# How a nanobody sat on a VapC toxin

The starting design was a 112-residue nanobody, modelled with its CDR3 loop and neighbouring framework against a mostly helical patch of its target, a VapC family toxin from a type II toxin-antitoxin system of Plasticicumulans sp.

Target sequence: MIVVDAGALAAVLFLEAGYEPTLARIGEAPLCAPTLLPYELTNIRIVKERRQPSLAAALALQFDAFLRLDIDYVTPFQPEVAALARRYAVTAYDAAYLWLALTRSLPLVTIDSRLHTAWQQATAPHPS

Starting nanobody: EVQLVESGGGLVQAGGSLRLSCVASGINVRDDTLAWYRQPPGNERDWVATITPDEIGYADSVKGRFTVSRDNAKNTLYLQMNSLEPEDTATYYCWDVDDVIWGQGTLVTVSS

Modelled complex:
Amino acid sequence: MIVVDAGALAAVLFLEAGYEPTLARIGEAPLCAPTLLPYELTNIRIVKERRQPSLAAALALQFDAFLRLDIDYVTPFQPEVAALARRYAVTAYDAAYLWLALTRSLPLVTIDSRLHTAWQQATAPHPS
Amino acid sequence: EVQLVESGGGLVQAGGSLRLSCVASGINVRDDTLAWYRQPPGNERDWVATITPDEIGYADSVKGRFTVSRDNAKNTLYLQMNSLEPEDTATYYCWDVDDVIWGQGTLVTVSS
């Protein structure tokens, strides 16, 4: 099982340029995400439609594929999300993904450099 | 070096009480967001309780039965567990959310 953020999943679902490494990282793994993910995916779809209205039908089919995914959604505990957001200087939206990966001891798949850096810092071995 | 060491787990009869301790070193429990999580046998780690400098929260399944607290002088986090049920059987972990440090866990077994 892996935690996937909206940007990484969108890259694969909507076949964004350079998606292939992200698809390889996801593989056939079962997916886990905060309850925020569907709203973020919906927004990404709408932004793409506004930029290229001719893609609306293709985006709708790709979004239907997203709706069929069996994603394990988890409700984050907000005070812990807030602590992580402050600690790693990320948004609460990013910290929800970090929170889930840390509390379930799962790999995090993201293409967002700030979230990736926060995750590397949070999982780095502590010095002795 | 940041360390969290849980203790106080053991075997207890249903309806009984137990107090778990989590002794911290390398951090100040006063200022951090600290939590108790539990992992029932063969299941995922579940949230139990969180204490911040300003807030306390509990999972619905333990509300009214469990109390999280801290003793800043001893740099220790506590979980007072009352009215224990067999469903409370788990390994209990303390977590320093700010530093992303977990304790080793302490086993609580509640017999019917």

Every structure and every effect on binding here is a computed estimate, and none was measured. Residues are numbered sequentially along each chain, without an antibody numbering scheme.

The target's E80 lay at the centre, hydrogen-bonded to the binder's Y37 and T50 and flanked by its W95 and V97. On one side, binder W47 and T50 rested against target F77. On the other, binder V100 met target Y88 and L102, binder I101 leaned on target H126, and binder D98 made a backbone hydrogen bond with target R87.

A script chose the substitutions. Each candidate was built from the best design so far, called the reference, and compared with it.

## The edges of the interface

The first candidate combined E55→Q in CDR2 with I101→F in CDR3, and was expected to weaken the complex greatly. Binder E55 had only grazed target P79, while I101 had lain against target H126. The candidate had no reliable placement on the target, so there were no new contacts to show whether the lost charge or the bulkier ring mattered.

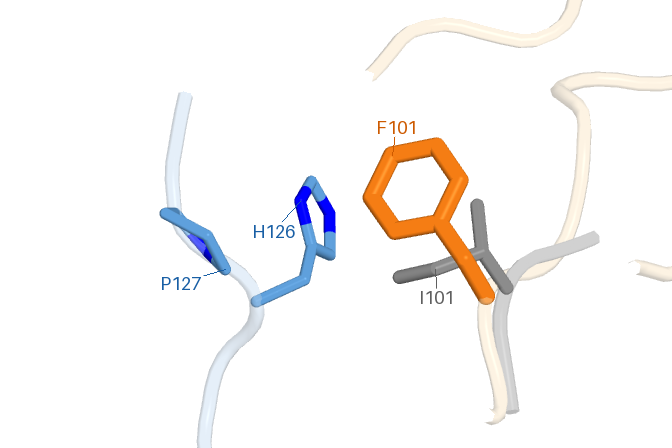
The binder's I101→F beside target H126 and P127, with the old side chain in gray, the new one in orange and target residues in blue. These views use one predicted model apiece and draw its polar contacts as dashes; only those that persist from model to model count as bonds in the text.

With G57→V and D99→L, the binder's predicted grip was far worse. G57 had been in faint contact with target F77, and D99 with target R87 and H126. Hydrophobic side chains can improve such loose contacts, but here no dependable pose emerged, and the cause remained unclear.

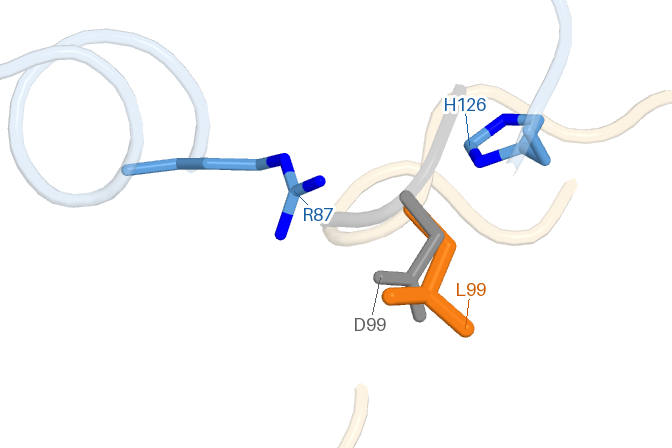
The binder's D99→L near target R87 and H126.

Pairing T33→M in CDR1 with G57→W would, on the prediction, make binding stronger. T33 had hardly reached target E80 and A83, whereas the longer methionine settled against P79 and E80. Tryptophan turned glycine's glancing contact into packing against target F77 and P79, both natural partners for an aromatic ring. Binder T50 stopped packing against target E80, and W95 against target W99, but the added nonpolar contact presumably outweighed this. The pair became part of the reference.

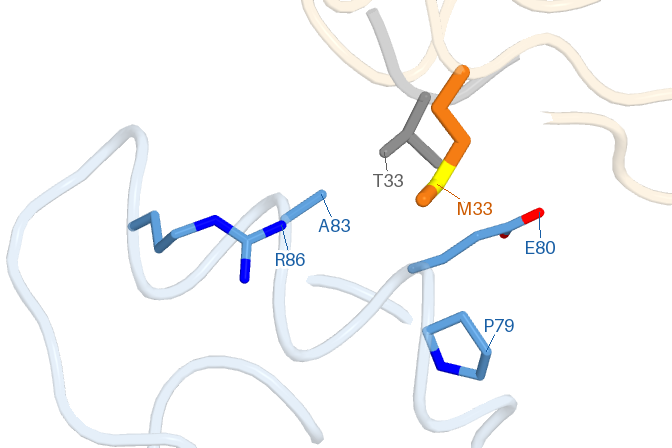
The binder's T33→M among target P79, E80, A83 and R86.

D99→N, made alone, gave what was probably a better binder in the model. The aspartate had skimmed target H126, and the asparagine skimmed both R87 and H126, while binder W95 gained packing against target L102. A neutral, polar side chain of the same size may have let CDR3 settle better, though such light contacts explain little. N99 was carried forward with M33 and W57.

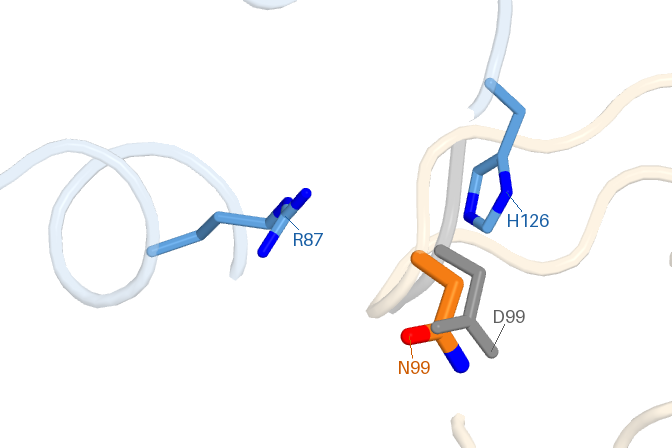
The binder's D99→N near target R87 and H126.

## The surfaces on either side of target E80

Next to this reference, a candidate with M33→I and W57→I was predicted to bind far worse. M33 had covered target P79, E80 and A83, and W57 had covered F77 and P79. The candidate could not be placed with confidence. Isoleucine is hydrophobic too, but shorter and branched near the backbone, which suggests that reach and shape mattered at one or both sites.

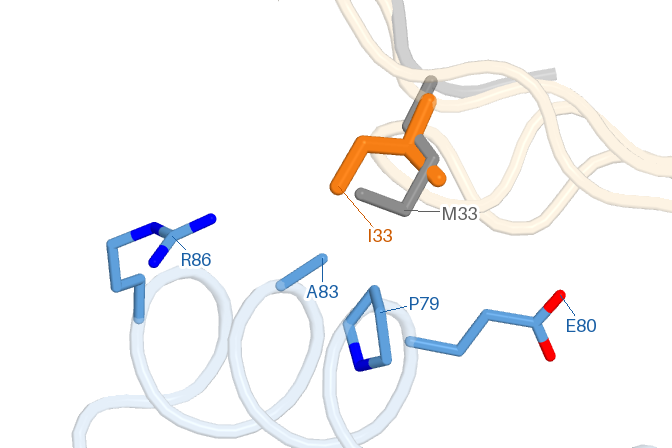
The binder's M33→I beside target P79, E80, A83 and R86.

V97→H together with V100→E was expected to weaken the complex severely. The valines had lain against the target, V97 at E80 and V100 at Y88 and L102, and no trustworthy pose survived their replacement. A carboxylate is costly to bury beside nonpolar groups, and histidine needs more room than valine, so either could have been responsible.

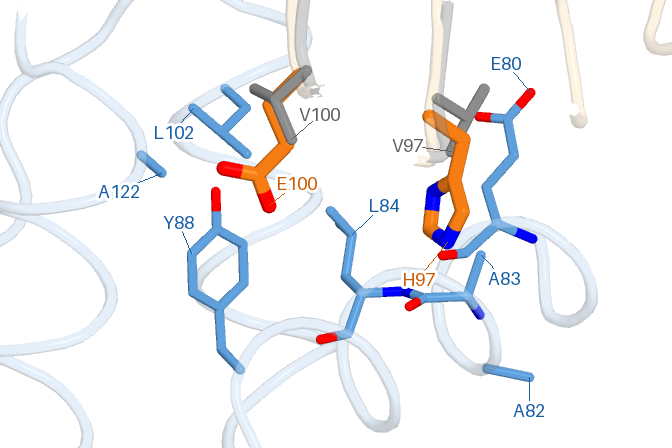
The binder's V97→H and V100→E, laid onto the earlier design's pose, near target E80, L84, Y88 and L102.

With D98→S and N99→G, the modelled grip was much poorer, although the binder still found a pose. S98 kept the backbone hydrogen bond to target R87. G99 still brushed target H126 but no longer R87, and binder W95 lost its packing against target L102. These changes seem small for so large a drop, and added loop flexibility from glycine may have contributed.

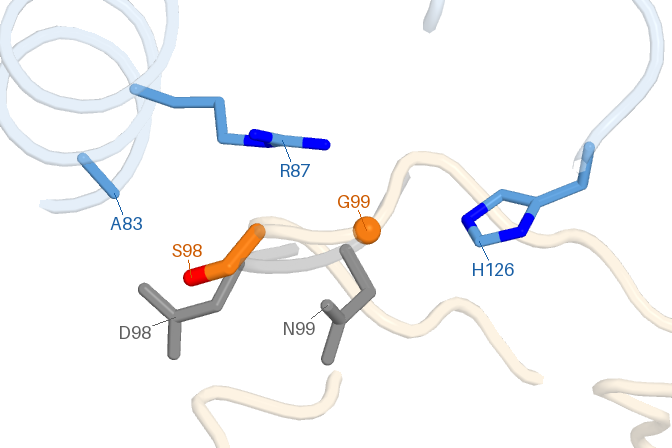
The binder's D98→S and N99→G near target A83, R87 and H126.

On the next prediction, M33→H with V100→P would make binding much weaker. These substitutions altered the packing against both the target's P79 patch and its Y88 and L102 surface, and left the binder without a clear position. Histidine is more polar and less pliable than methionine, while proline restricts the backbone and removes its amide hydrogen. Their effects could not be separated.

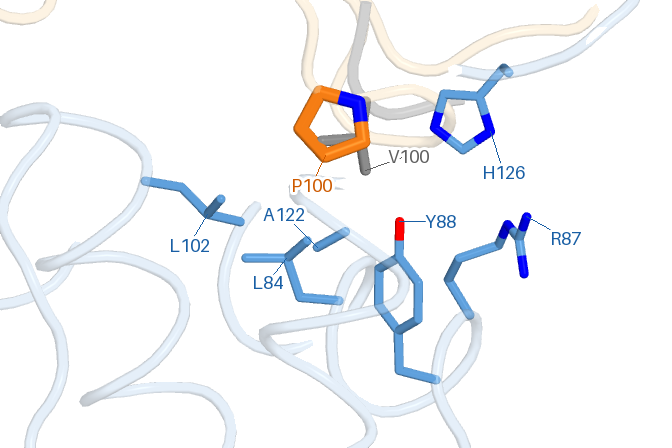
The binder's V100→P among target Y88, L102, A122 and H126.

M33→Y with W57→G was computed to be a far worse binder. Glycine removed the ring that had covered target F77 and P79, and tyrosine put a rigid ring where methionine had fitted against P79, E80 and A83. No convincing pose remained, so an aromatic residue at 33 apparently could not stand in for the one at 57.

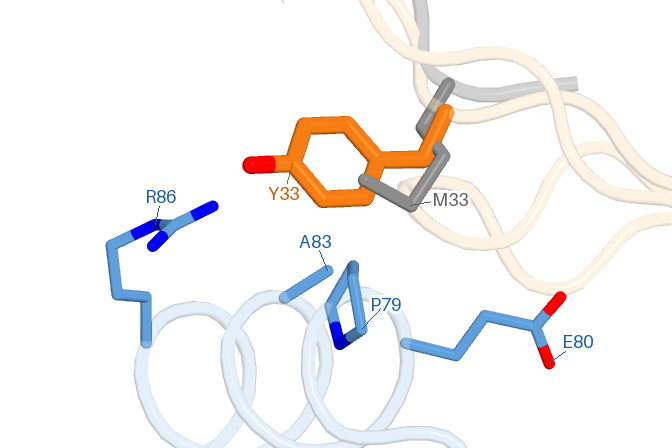
The binder's M33→Y beside target P79, E80, A83 and R86.

Compared with the reference, the candidate carrying D31→F and W57→G also bound far worse in the model, and its placement was uncertain. Binder D31 had made no steady contact with the target. The loss of tryptophan from target F77 and P79 was therefore the likelier cause, although the phenylalanine might have disturbed CDR1.

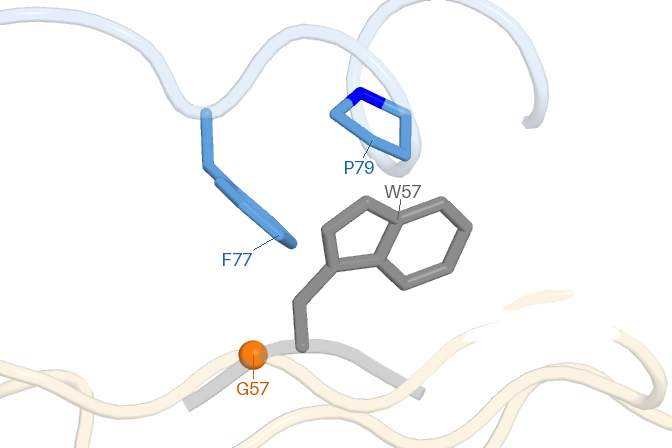
The binder's W57→G opposite target F77 and P79.

## The centre of the site and the adjoining F77 patch

V97→Y alone was expected to weaken the complex sharply. Binder V97 had sat against target E80, in the middle of the interface, and the tyrosine version had no reliable pose. This isolated change pointed to a space too tight for a large side chain, consistent with the earlier candidate that had histidine there.

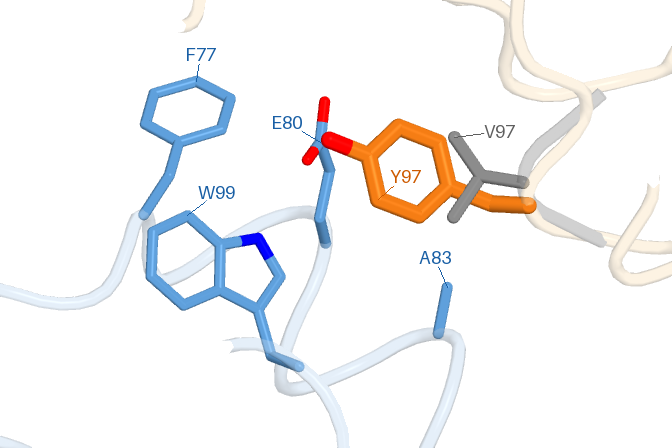
The binder's V97→Y, laid onto the earlier design's pose, near target F77, E80, A83 and W99.

With A35→M and I101→F, the binder was predicted to hold the target far less well. A35 had only just reached target E80, and I101 had rested on target H126. No firm pose was found. Methionine may have crowded the centre, but I101→F had also been present in an earlier poor candidate and remained a suspect.

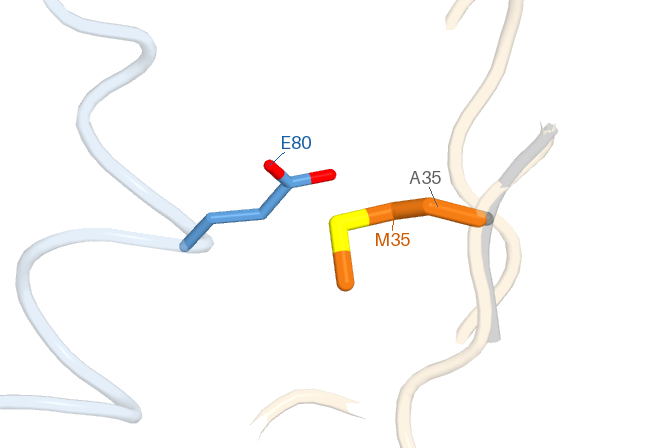
The binder's A35→M, laid onto the earlier design's pose, beside target E80.

N28→S with W57→G would, by the prediction, make binding far weaker. Binder N28 had no lasting contact with the target, whereas W57 had spanned F77 and P79. Once again the pose became uncertain when the tryptophan was removed alongside a change outside the contact surface, strengthening the inference that its ring helped seat the binder.

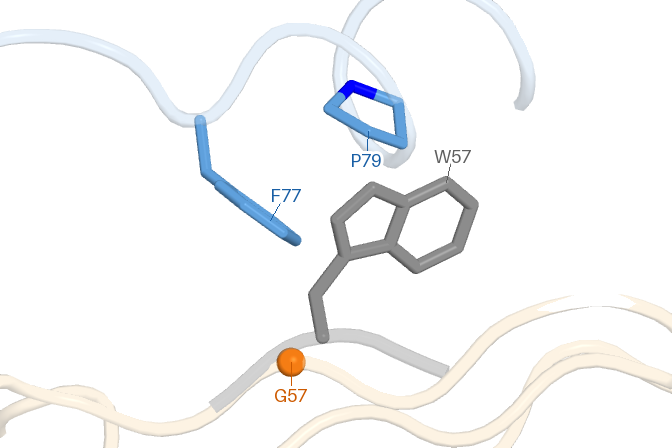
The binder's W57→G next to target F77 and P79.

W95→L with V97→R probably made a much worse binder, according to the model. W95 had bridged target E80, L102 and T103, with V97 beside it on E80. Arginine can pair with glutamate, but no credible pose supported such a salt bridge here. It may have been too long for the space, or leucine too small to replace the tryptophan.

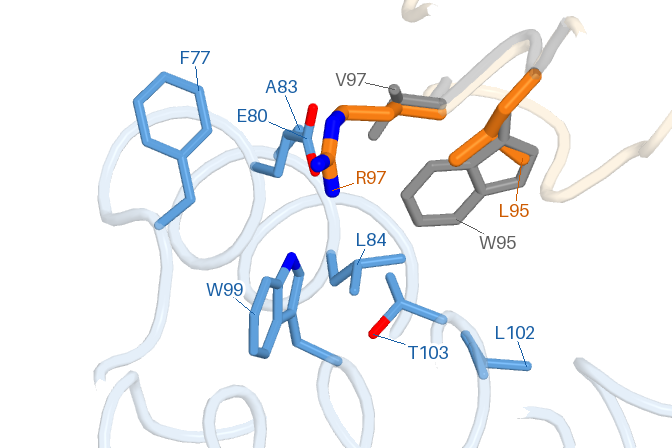
The binder's W95→L and V97→R, laid onto the earlier design's pose, among target E80, W99, L102 and T103.

## From target R87 and Y88 across the interface

Set against the reference, D98→E with I101→P was predicted to bind about equally well. The longer E98 lay along target R87, a favourable neighbour for an acid, and its backbone hydrogen bond went to Y88 instead of R87. P101 gave up isoleucine's contact with target H126.

Elsewhere, binder V97 gained packing against target L84, and W102 a hydrogen bond to the backbone of target L102. Binder R45, W95 and V100 lost their packing against target T103, E80 and Y88, respectively. Gains and losses seemed to cancel, and the reference stayed as it was.

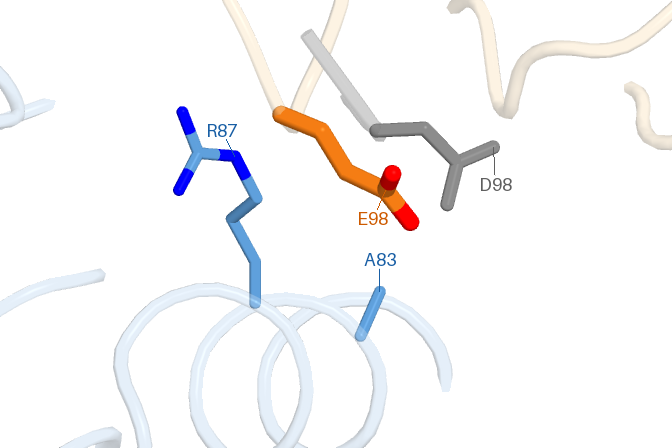
The binder's D98→E beside target A83 and R87.

D98→E combined with T50→P was expected to strengthen the complex. E98 packed against target A83 and R87 and again traded the backbone hydrogen bond with R87 for one with Y88. P50 stayed against target F77, though it lost threonine's hydrogen bond to E80. Binder V97 reached target L84, V100 reached target A122, and R45 exchanged packing against target T103 for a hydrogen bond to its backbone.

Broader packing along CDR3, this time with I101 in place, may have more than repaid the lost bond to E80. Neither substitution was tried alone, so the credit belonged to the pair, and both entered the reference.

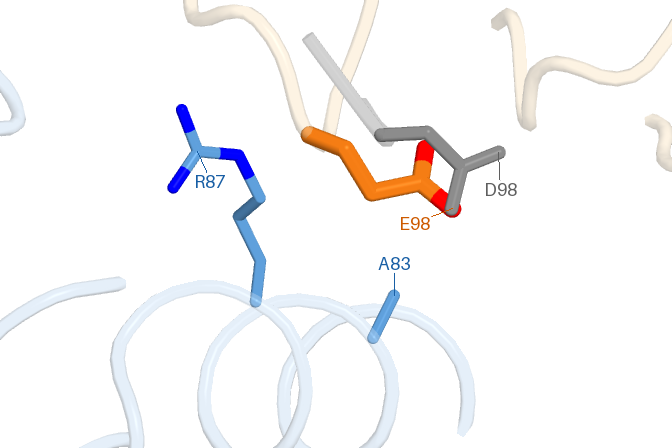
The binder's D98→E with target A83 and R87.

With M33→T and W57→G, which restored the starting residues at those positions, the predicted grip was far worse. A pose persisted and showed the difference. Packing against target P79 and E80 dwindled to threonine's light touch on E80 and A83, and packing against F77 and P79 to glycine's marginal contact with F77. The methionine and tryptophan pair evidently still mattered in the newer reference.

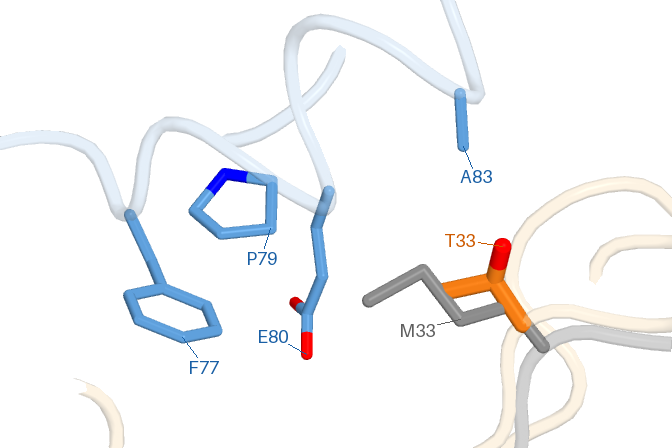
The binder's M33→T near target F77, P79, E80 and A83.

On its own, V100→F would make binding much weaker, as modelled. Binder V100 had nestled among target Y88, L102 and A122, with a backbone hydrogen bond to H126. The phenylalanine version could not be positioned reliably. Since both residues are hydrophobic, the likely problem was a ring too large for the recess.

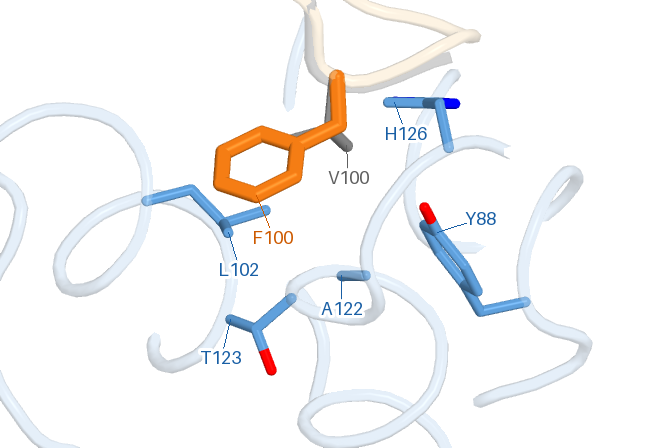
The binder's V100→F among target Y88, L102, A122, T123 and H126.

## The whole interface

The best design overall carried T33→M, T50→P, G57→W, D98→E and D99→N. It was predicted to bind far better than the starting nanobody, with a confidently modelled interface.

Final nanobody: EVQLVESGGGLVQAGGSLRLSCVASGINVRDDMLAWYRQPPGNERDWVAPITPDEIWYADSVKGRFTVSRDNAKNTLYLQMNSLEPEDTATYYCWDVENVIWGQGTLVTVSS

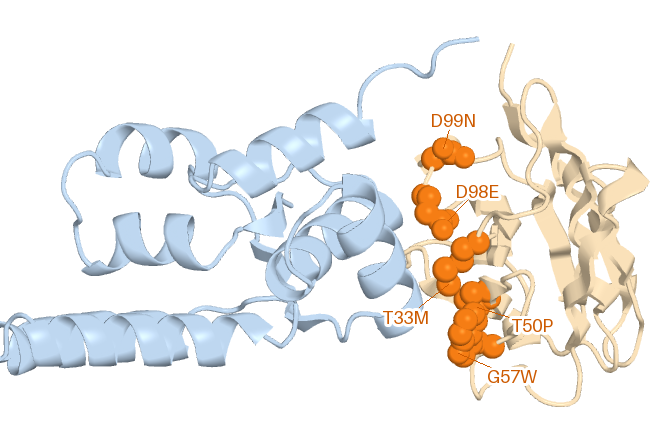
The whole final complex, with the target in pale blue, the binder in pale orange and the side chains that differ from the start as orange spheres.

The predictions favoured broad nonpolar cover over the target's F77 and P79, supplied by a long, flexible methionine at binder position 33 and a tryptophan at 57, alongside W47 and P50. At the centre, binder Y37 hydrogen-bonded to target E80 and W99, while the aromatic W95 and W102 lay against target T103. Binder Y37, W47 and W102 were never varied, so their importance rested on contacts alone.

In CDR3, the predictions favoured compact hydrophobic side chains, with valine at 97 against target E80 and L84, and valine at 100 among Y88, L102 and A122. Between them, they preferred a neutral asparagine at 99 and, when paired with P50, a glutamate at 98 reaching along target R87. Isoleucine at 101 maintained contact with target H126.

The clearest things to avoid were large rings at binder positions 97 and 100, and stripping back the pair at 33 and 57. In these models, the target rewarded added bulk where contact had been loose around F77 and P79, and small side chains where the fit was already close.